Client: The target is bacterial indolepyruvate ferredoxin oxidoreductase: MPNDIKLRIFCTGVGGQGTLLATRLLGEAAMAAGFMAQVSETHGMAQRGGVVESTLVLGALSSPIISLGEADILIGFEVLETFRSLNRCHANTLVVTNIGVNVPYTVATGQTTYPPVAEMLNILQDSVGRLIGLNANDLALQAGSALAVNMVLLGALLSTGRLPFEPEILVKVVQTHTPSKHLTTNLQAFNLGREAAMTLTAAPIHK

The starting minibinder is: MKVKGYIVGYRLYLPLKNGRYRYVDLRDLDIVFVDEDNNEIDLDDVVKPVEAEILEDGVYDVTVRLDGKKYKFIAEVDV

Modelled complex:
Amino acid sequence: MPNDIKLRIFCTGVGGQGTLLATRLLGEAAMAAGFMAQVSETHGMAQRGGVVESTLVLGALSSPIISLGEADILIGFEVLETFRSLNRCHANTLVVTNIGVNVPYTVATGQTTYPPVAEMLNILQDSVGRLIGLNANDLALQAGSALAVNMVLLGALLSTGRLPFEPEILVKVVQTHTPSKHLTTNLQAFNLGREAAMTLTAAPIHK
Amino acid sequence: MKVKGYIVGYRLYLPLKNGRYRYVDLRDLDIVFVDEDNNEIDLDDVVKPVEAEILEDGVYDVTVRLDGKKYKFIAEVDV
Repeated sequence: MPNDIKLRIFCTGVGGQGTLLATRLLGEAAMAAGFMAQVSETHGMAQRGGVVESTLVLGALSSPIISLGEADILIGFEVLETFRSLNRCHANTLVVTNIGVNVPYTVATGQTTYPPVAEMLNILQDSVGRLIGLNANDLALQAGSALAVNMVLLGALLSTGRLPFEPEILVKVVQTHTPSKHLTTNLQAFNLGREAAMTLTAAPIHK
Repeated sequence: MKVKGYIVGYRLYLPLKNGRYRYVDLRDLDIVFVDEDNNEIDLDDVVKPVEAEILEDGVYDVTVRLDGKKYKFIAEVDV
């Protein structure tokens, strides 16, 4: 039974990056593959400059809530938000993160600092099981739209082999849920993310 | 030896001598950060660099500057 598999996916970013759509597309793919899937959107947007959080849980889990330390996969749409979500991760978590900078408004208030990206990535690398960082801002622009960061990150996630269903299912869901006028751009962004993450995976990972 | 760490929410990340990071939960330390009106600061959205001096493996003398105040305390992480 597909529902013997349990997977908790936490997604975080800032407003306008398509975080919620990405989570919903993953949920659609999971359901098409025969999984029970629960999507939850959590919005703590006051004080945080439009931070968006959403979750997807697969399998016979009793709640769509992901507690501290319980995320199997973290998808970070903005690298500072990824870094701030470390308390959702554990030593075996897969993190797929955009490393392109989209500075949150809260940085301007002086209560929060935007650390150098390399330092955040070093701490992430030490704290989780696997880290895939790619400049999804740049790849989305190469595909034709800054708004396609979510498609880049979905493609990157797919390339990791971590999803418990055939890759073609997610590809089909992206194709069928994209309006025709955005289809070329969204598929290109998805493929660029997939290719970029495959190149990173092919690097010396057997150290 | 001086090192750089980070407060990320309620976690204090500090580097071991081998360069790998570990953390301690600030709520497990007997310390409270306050604003200029002496109200406890909610750290949920805070990311701040901190200075630390290594005293021995996994033990640090930590300096935090937050909301115009300076705090010094000892922190220990698992090595």

Consultant: Every structure and binding effect discussed here is computed rather than measured.

Client: The first trial puts K4R, R11Y, Y13F and Y21L into the binder. What happens?

Consultant: Predicted binding is far weaker, so the starting design remains the template, the best design so far. In it, binder Lys4 forms a salt bridge with target Glu119, binder Arg11 hydrogen-bonds to the backbone of target Leu86, and both tyrosines rest against target Ile123. The variant cannot be placed reliably, so no single mutation can be blamed.

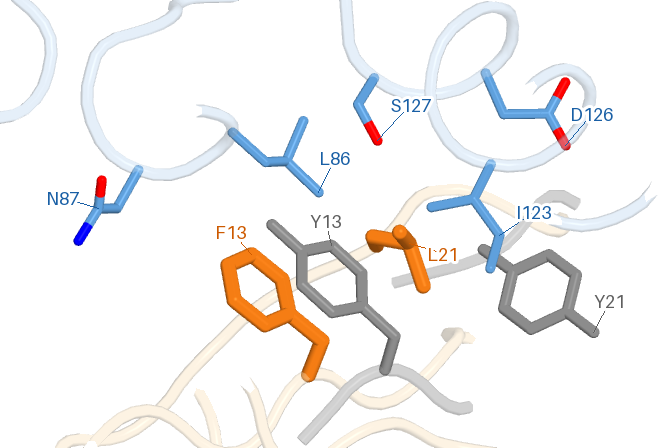
Y13F and Y21L, with old side chains gray, new ones orange, and target residues including Leu86, Ile123 and Asp126 blue. In every panel, a dashed line is a polar contact in that particular model; the discussion ignores those that don't recur across predictions.

Client: What about R20K, Y21W and D45S?

Consultant: This is a better predicted binder and becomes the template. Binder Trp21 keeps the tyrosine's contact with target Ile123 and its backbone hydrogen bond to Asp126, while also covering Asn122 and Asp126. That broader ring may outweigh the losses: binder Lys20 only grazes target Asp126, and binder Ser45 gives up salt bridges to target Arg48 and Arg84. None of the mutations is isolated, though.

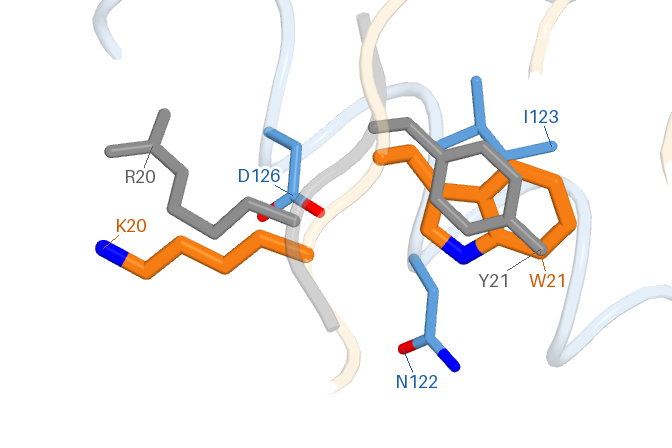
Y21W and R20K beside target Asn122, Ile123 and Asp126.

Client: And I74R alone?

Consultant: It is predicted to be advantageous and is carried forward. Neither isoleucine nor arginine at this sixth-strand position makes lasting contact with the target, so the contacts don't explain the gain.

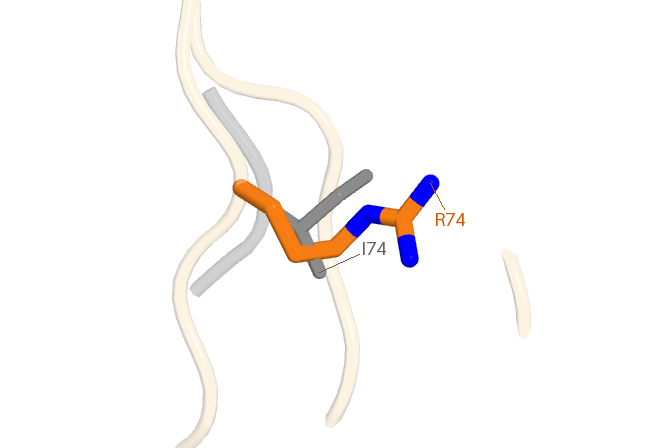
I74R, with no target residue near enough to draw.

Client: How do V8I, Y13L, K20Y and K48M fare?

Consultant: They score far below the template and are dropped. Before the change, binder Val8 and Tyr13 cover a hydrophobic patch formed by target Phe83, Leu86 and Ile123, while the two lysines bond to target Asp126 and the Gly110 backbone. Reshaped packing or lost charges could be responsible, but the variant has no dependable binding geometry to inspect.

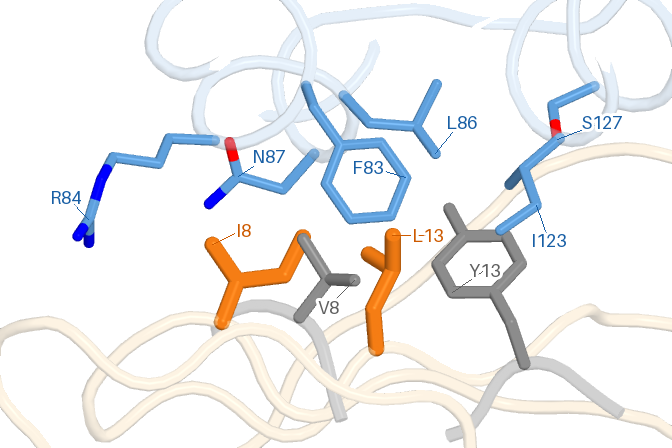
V8I and Y13L near target Phe83, Arg84, Leu86 and Ile123.

Client: What does K20N do by itself?

Consultant: Predicted binding is weaker, so lysine stays. In the current template, binder Lys20 reaches from the third strand to form a salt bridge with target Asp126. The shorter, neutral asparagine only brushes that residue, suggesting that a long, positive side chain suits this spot.

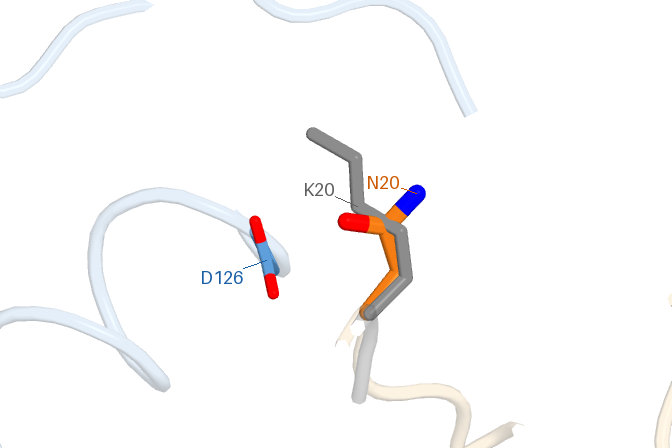
K20N next to target Asp126.

Client: Suppose we combine Y6F, R11Q and S45G?

Consultant: That makes a poorer predicted binder, and the template stands. Binder Phe6 keeps the ring's packing and adds target Phe83, but has no hydroxyl for the hydrogen bond to Glu119. Binder Gln11 still lies against target Asn87 but loses the bond to the Leu86 backbone. At binder position 45, the backbone hydrogen bond switches from target Thr112 to Arg84. The two lost side-chain bonds are a plausible cause.

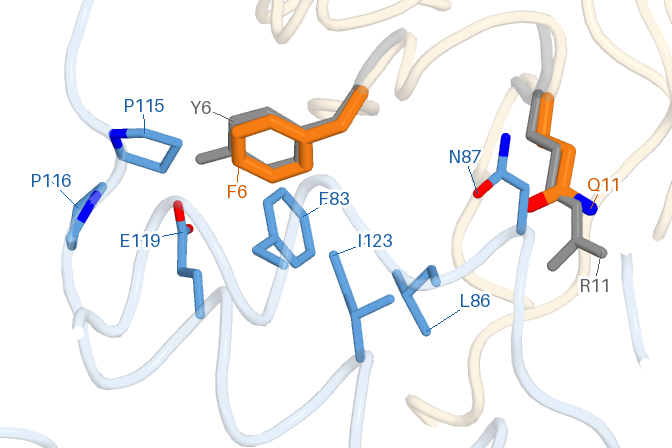
Y6F and R11Q among target Phe83, Leu86, Asn87 and Glu119.

Client: What about three neighbors, V46H, V47S and K48T?

Consultant: They are predicted to be very damaging and are not kept. Binder Val47, on the fourth strand, nestles among target Leu80, Phe83, Arg84 and Pro115, with backbone hydrogen bonds to Thr112 and Thr113. Small, polar serine manages only contact with target Phe83 and a hydrogen bond to Arg84, and both flanking binder residues lose their hold. A few contacts appear elsewhere, apparently too little to offset the loosening of this segment.

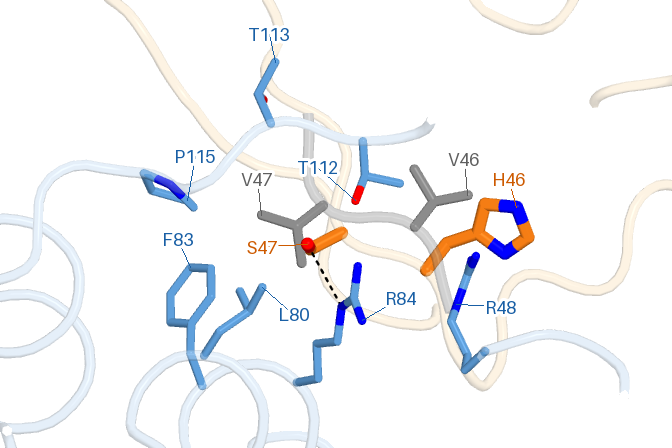
V47S and V46H with target Leu80, Phe83, Arg84, Thr113 and Pro115.

Client: Next come Y13F, Y23H, S45D and K69R. How do they compare?

Consultant: Predicted binding is stronger, and all four enter the template. Binder Phe13 meets target Leu86 and Ile123 as tyrosine does, while binder His23 and Arg69 have no stable partner. Binder Arg11 gains a bond to the backbone of target Cys89, and binder Trp21 reaches target Glu119. However, the restored binder Asp45 sits near the similarly charged target Glu53, and binder Val47 loses target Leu80 and its backbone bonds to Thr113. These mixed changes single out no mutation.

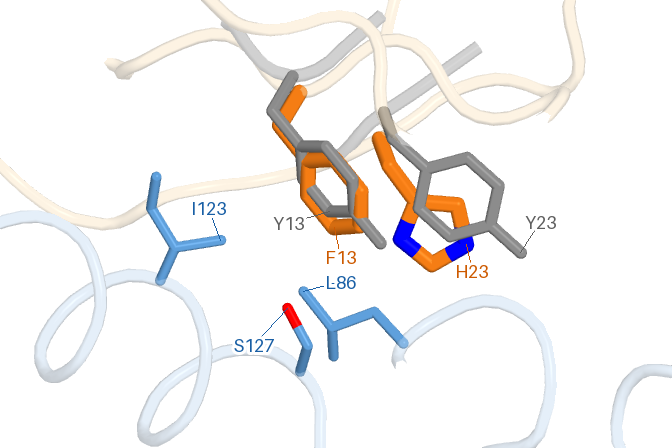
Y13F and Y23H near target Leu86, Ile123 and Ser127.

Client: And R11S, K20D, R27Y and D44L?

Consultant: The result is a much poorer predicted binder, so it is set aside. Binder Ser11 lacks arginine's reach and loses the bonds to the backbone of target Leu86 and Cys89. Binder Asp20 puts a negative charge beside target Asp126. Both look more costly than the loop changes at binder positions 27 and 44, where contacts are already faint, but that is an inference.

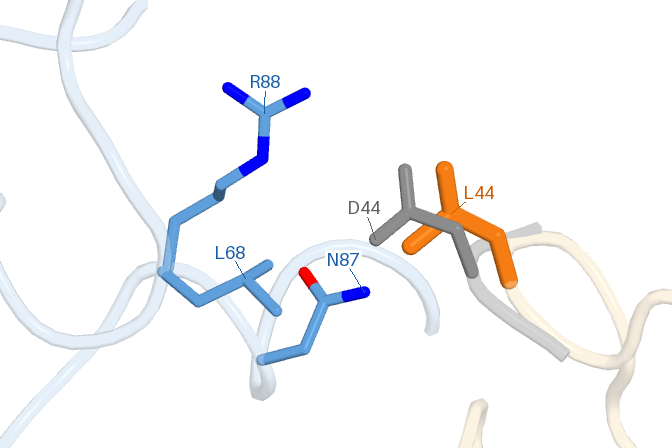
D44L beside target Leu68, Asn87 and Arg88.

Client: What follows from Y6H, P49K and V62T?

Consultant: Far weaker predicted binding, which leaves the template unchanged. Binder Tyr6, on the first strand, lies against target Phe83, Pro115 and Ile123 and hydrogen-bonds to Glu119. Binder Pro49 only skims target Thr113, and binder Val62 has no lasting contact. The smaller, more polar histidine is thus a reasonable suspect, though no trustworthy arrangement emerges to confirm it.

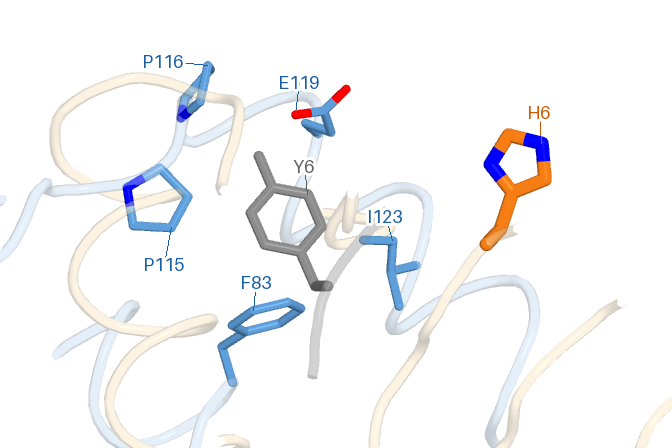
Y6H, overlaid on the template's pose, near target Phe83, Pro115, Glu119 and Ile123.

Client: What if Y6H comes with V8M, D44N and V47P?

Consultant: This also scores far below the template and is discarded. Binder Tyr6, Val8 and Val47 all touch target Phe83, so three of its partners change at once. Proline also removes a backbone hydrogen-bond donor and tends to distort strands. With the variant's placement uncertain, these remain possible explanations.

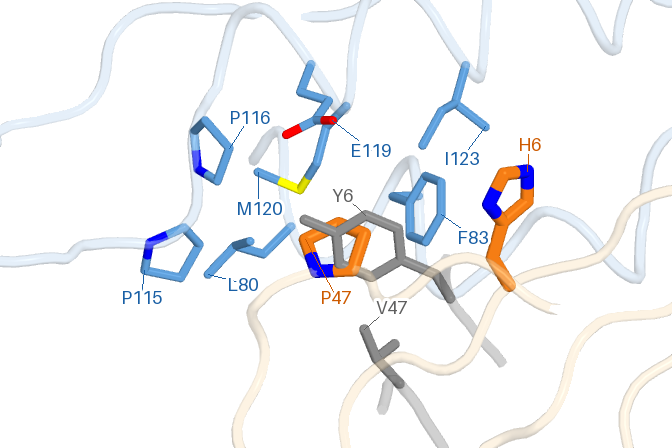
Y6H and V47P around target Leu80, Phe83, Pro115 and Glu119.

Client: How about F13Y, K20R, I54M and Y71F?

Consultant: Together they are predicted to be damaging, and none is adopted. Binder Tyr13 still meets target Leu86 and Ile123, binder Arg20 leans on target Asp126, and the other two positions make no steady contact. Binder Arg11 loses its bond to target Cys89, but binder Val47 regains target Leu80 and Thr113. The contacts give no clear reason for the decline.

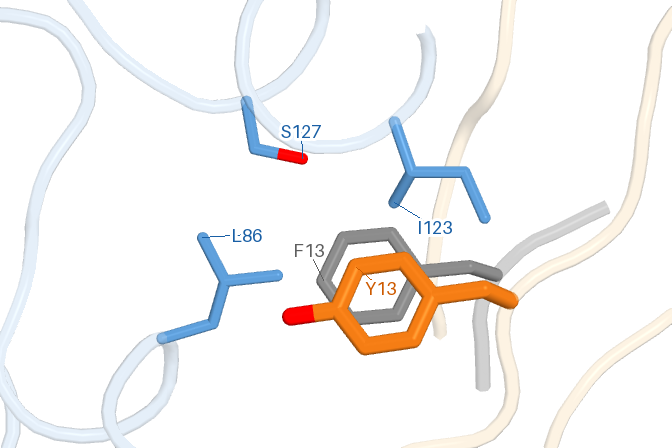
F13Y with target Leu86, Ile123 and Ser127.

Client: What is the effect of R11K alone?

Consultant: It is predicted to be tolerated, scoring about level with the template, which keeps arginine. From the binder's second strand, lysine also hydrogen-bonds to the backbone of target Leu86 and Cys89. Either long, positive donor seems able to serve those carbonyls.

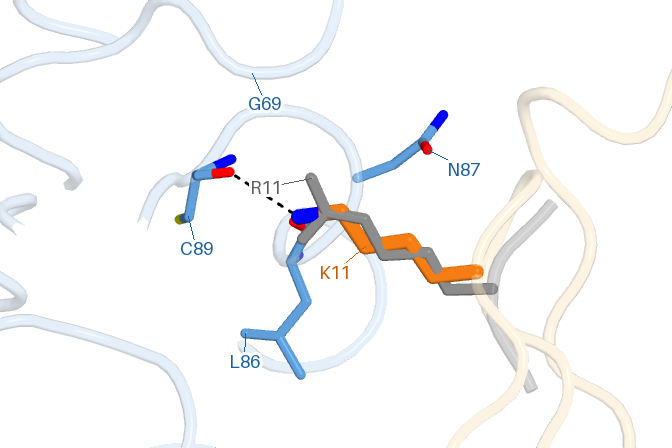
R11K near target Leu86, Asn87 and Cys89.

Client: And K4T, F13Y, K48V and Y71Q?

Consultant: Predicted binding is weaker, so the template holds. Binder Thr4 loses lysine's salt bridge to target Glu119. Binder Tyr13 keeps the same packing partners, and positions 48 and 71 have no steady partner before or after. The salt bridge is the visible loss, but F13Y now appears in two poorer variants, so its hydroxyl might contribute.

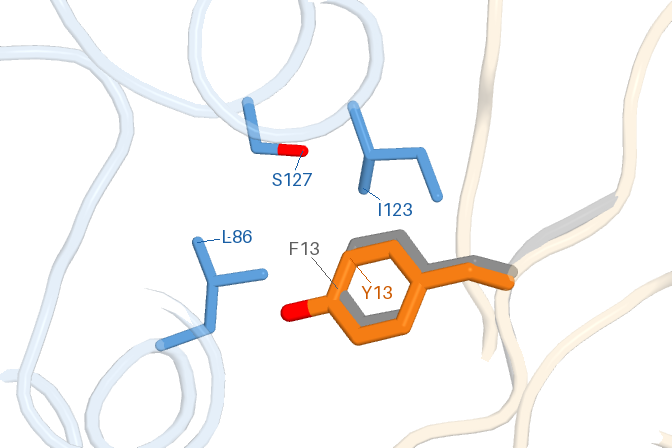
F13Y facing target Leu86, Ile123 and Ser127.

Client: What about just F13S?

Consultant: It scores below the template, and phenylalanine is retained. Serine loses the ring's contacts with target Leu86 and Ile123, and the binder shifts. Its Arg11 trades the backbone of target Leu86 and Cys89 for that of Phe83, and its His23 finds target Ser127. The ring probably both covers the hydrophobic patch and helps position the binder.

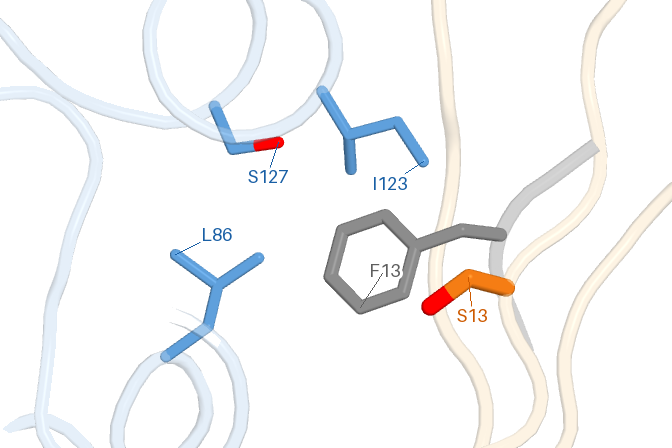
F13S beside target Leu86, Ile123 and Ser127.

Client: How do F13K, D44S and P49M turn out?

Consultant: They give a far poorer predicted binder and are left behind. Binder Lys13 touches target Ile123 and hydrogen-bonds to Ser127 but loses Leu86, and binder Trp21 loses target Asn122. Binder positions 44 and 49 remain marginal. A charge on the hydrophobic patch may be costly, although removing the proline could matter too.

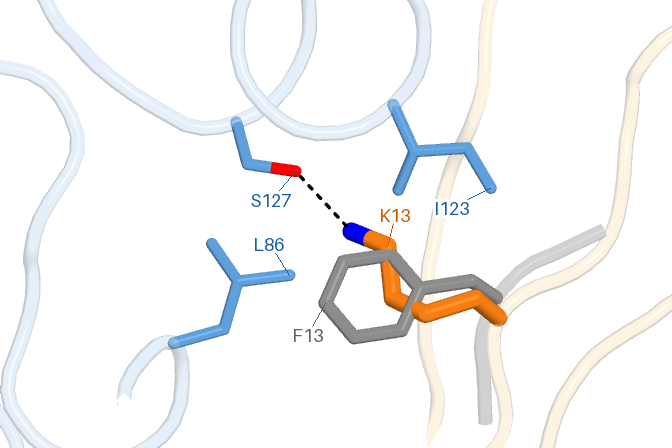
F13K among target Leu86, Ile123 and Ser127.

Client: What does K20R do on its own?

Consultant: Predicted binding is essentially unchanged, and the template keeps lysine. Both side chains make only glancing contact with target Asp126 here, and both offer it a positive charge, which may be why they are interchangeable.

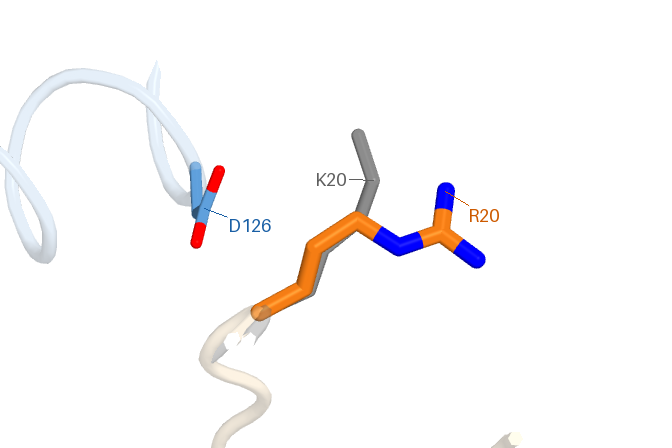
K20R next to target Asp126.

Client: And R11N, F13P, K20R and P49A together?

Consultant: The set is predicted to be severely damaging and is rejected. No reliable complex emerges, so the new contacts are unknown. Since K20R is tolerated alone, suspicion falls mainly on the binder's second strand: Asn11 may be too short to reach the target backbone, and Pro13 removes the aromatic ring and may bend the strand.

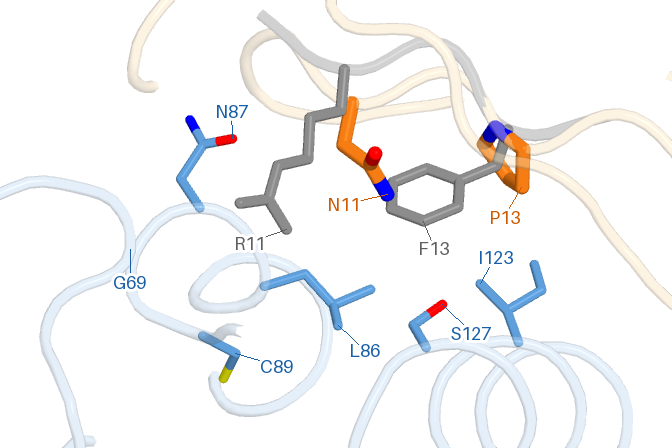
F13P and R11N, overlaid on the template's pose, near target Leu86, Cys89 and Ile123.

Client: Which design is best overall?

Consultant: The template from the eighth trial, a far better predicted binder than the start, with a confidently modelled interface. It carries Y13F, R20K, Y21W, Y23H, K69R and I74R, with position 45 back to aspartate: MKVKGYIVGYRLFLPLKNGKWRHVDLRDLDIVFVDEDNNEIDLDDVVKPVEAEILEDGVYDVTVRLDGRKYKFRAEVDV

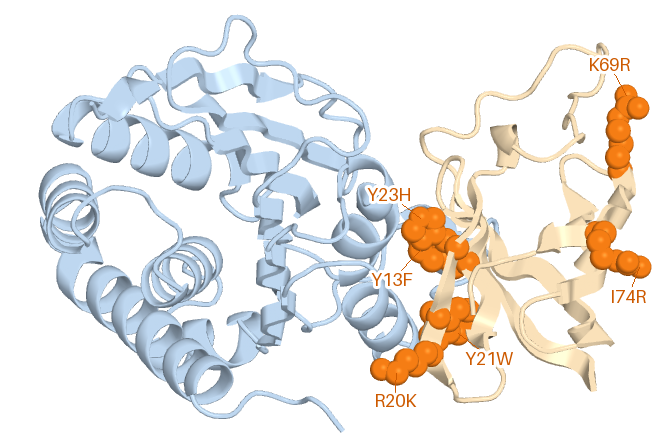
The final complex, with the target pale blue, the binder pale orange and side chains that differ from the start as orange spheres.

Client: So what does this target want from a binder?

Consultant: The predictions favor hydrophobic cover over target Phe83, Leu86 and Ile123. On the binder, that means phenylalanine at 13, tryptophan at 21, compact valines at 8 and 47, and tyrosine at 6, whose hydroxyl also reaches target Glu119. Of these, only position 13 is tested alone; the others rest on contacts and grouped mutations.

Around that patch, they favor long, positive binder side chains: lysine at 4 for target Glu119, arginine or lysine at 11 for the backbone of target Leu86 and Cys89, and either at 20 near target Asp126.

They disfavor serine at binder position 13 and asparagine at 20. With less certainty, they also argue against lysine at 13, an acid at 20, histidine at 6, short side chains at 11, serine at 47 and new prolines in the contacting strands.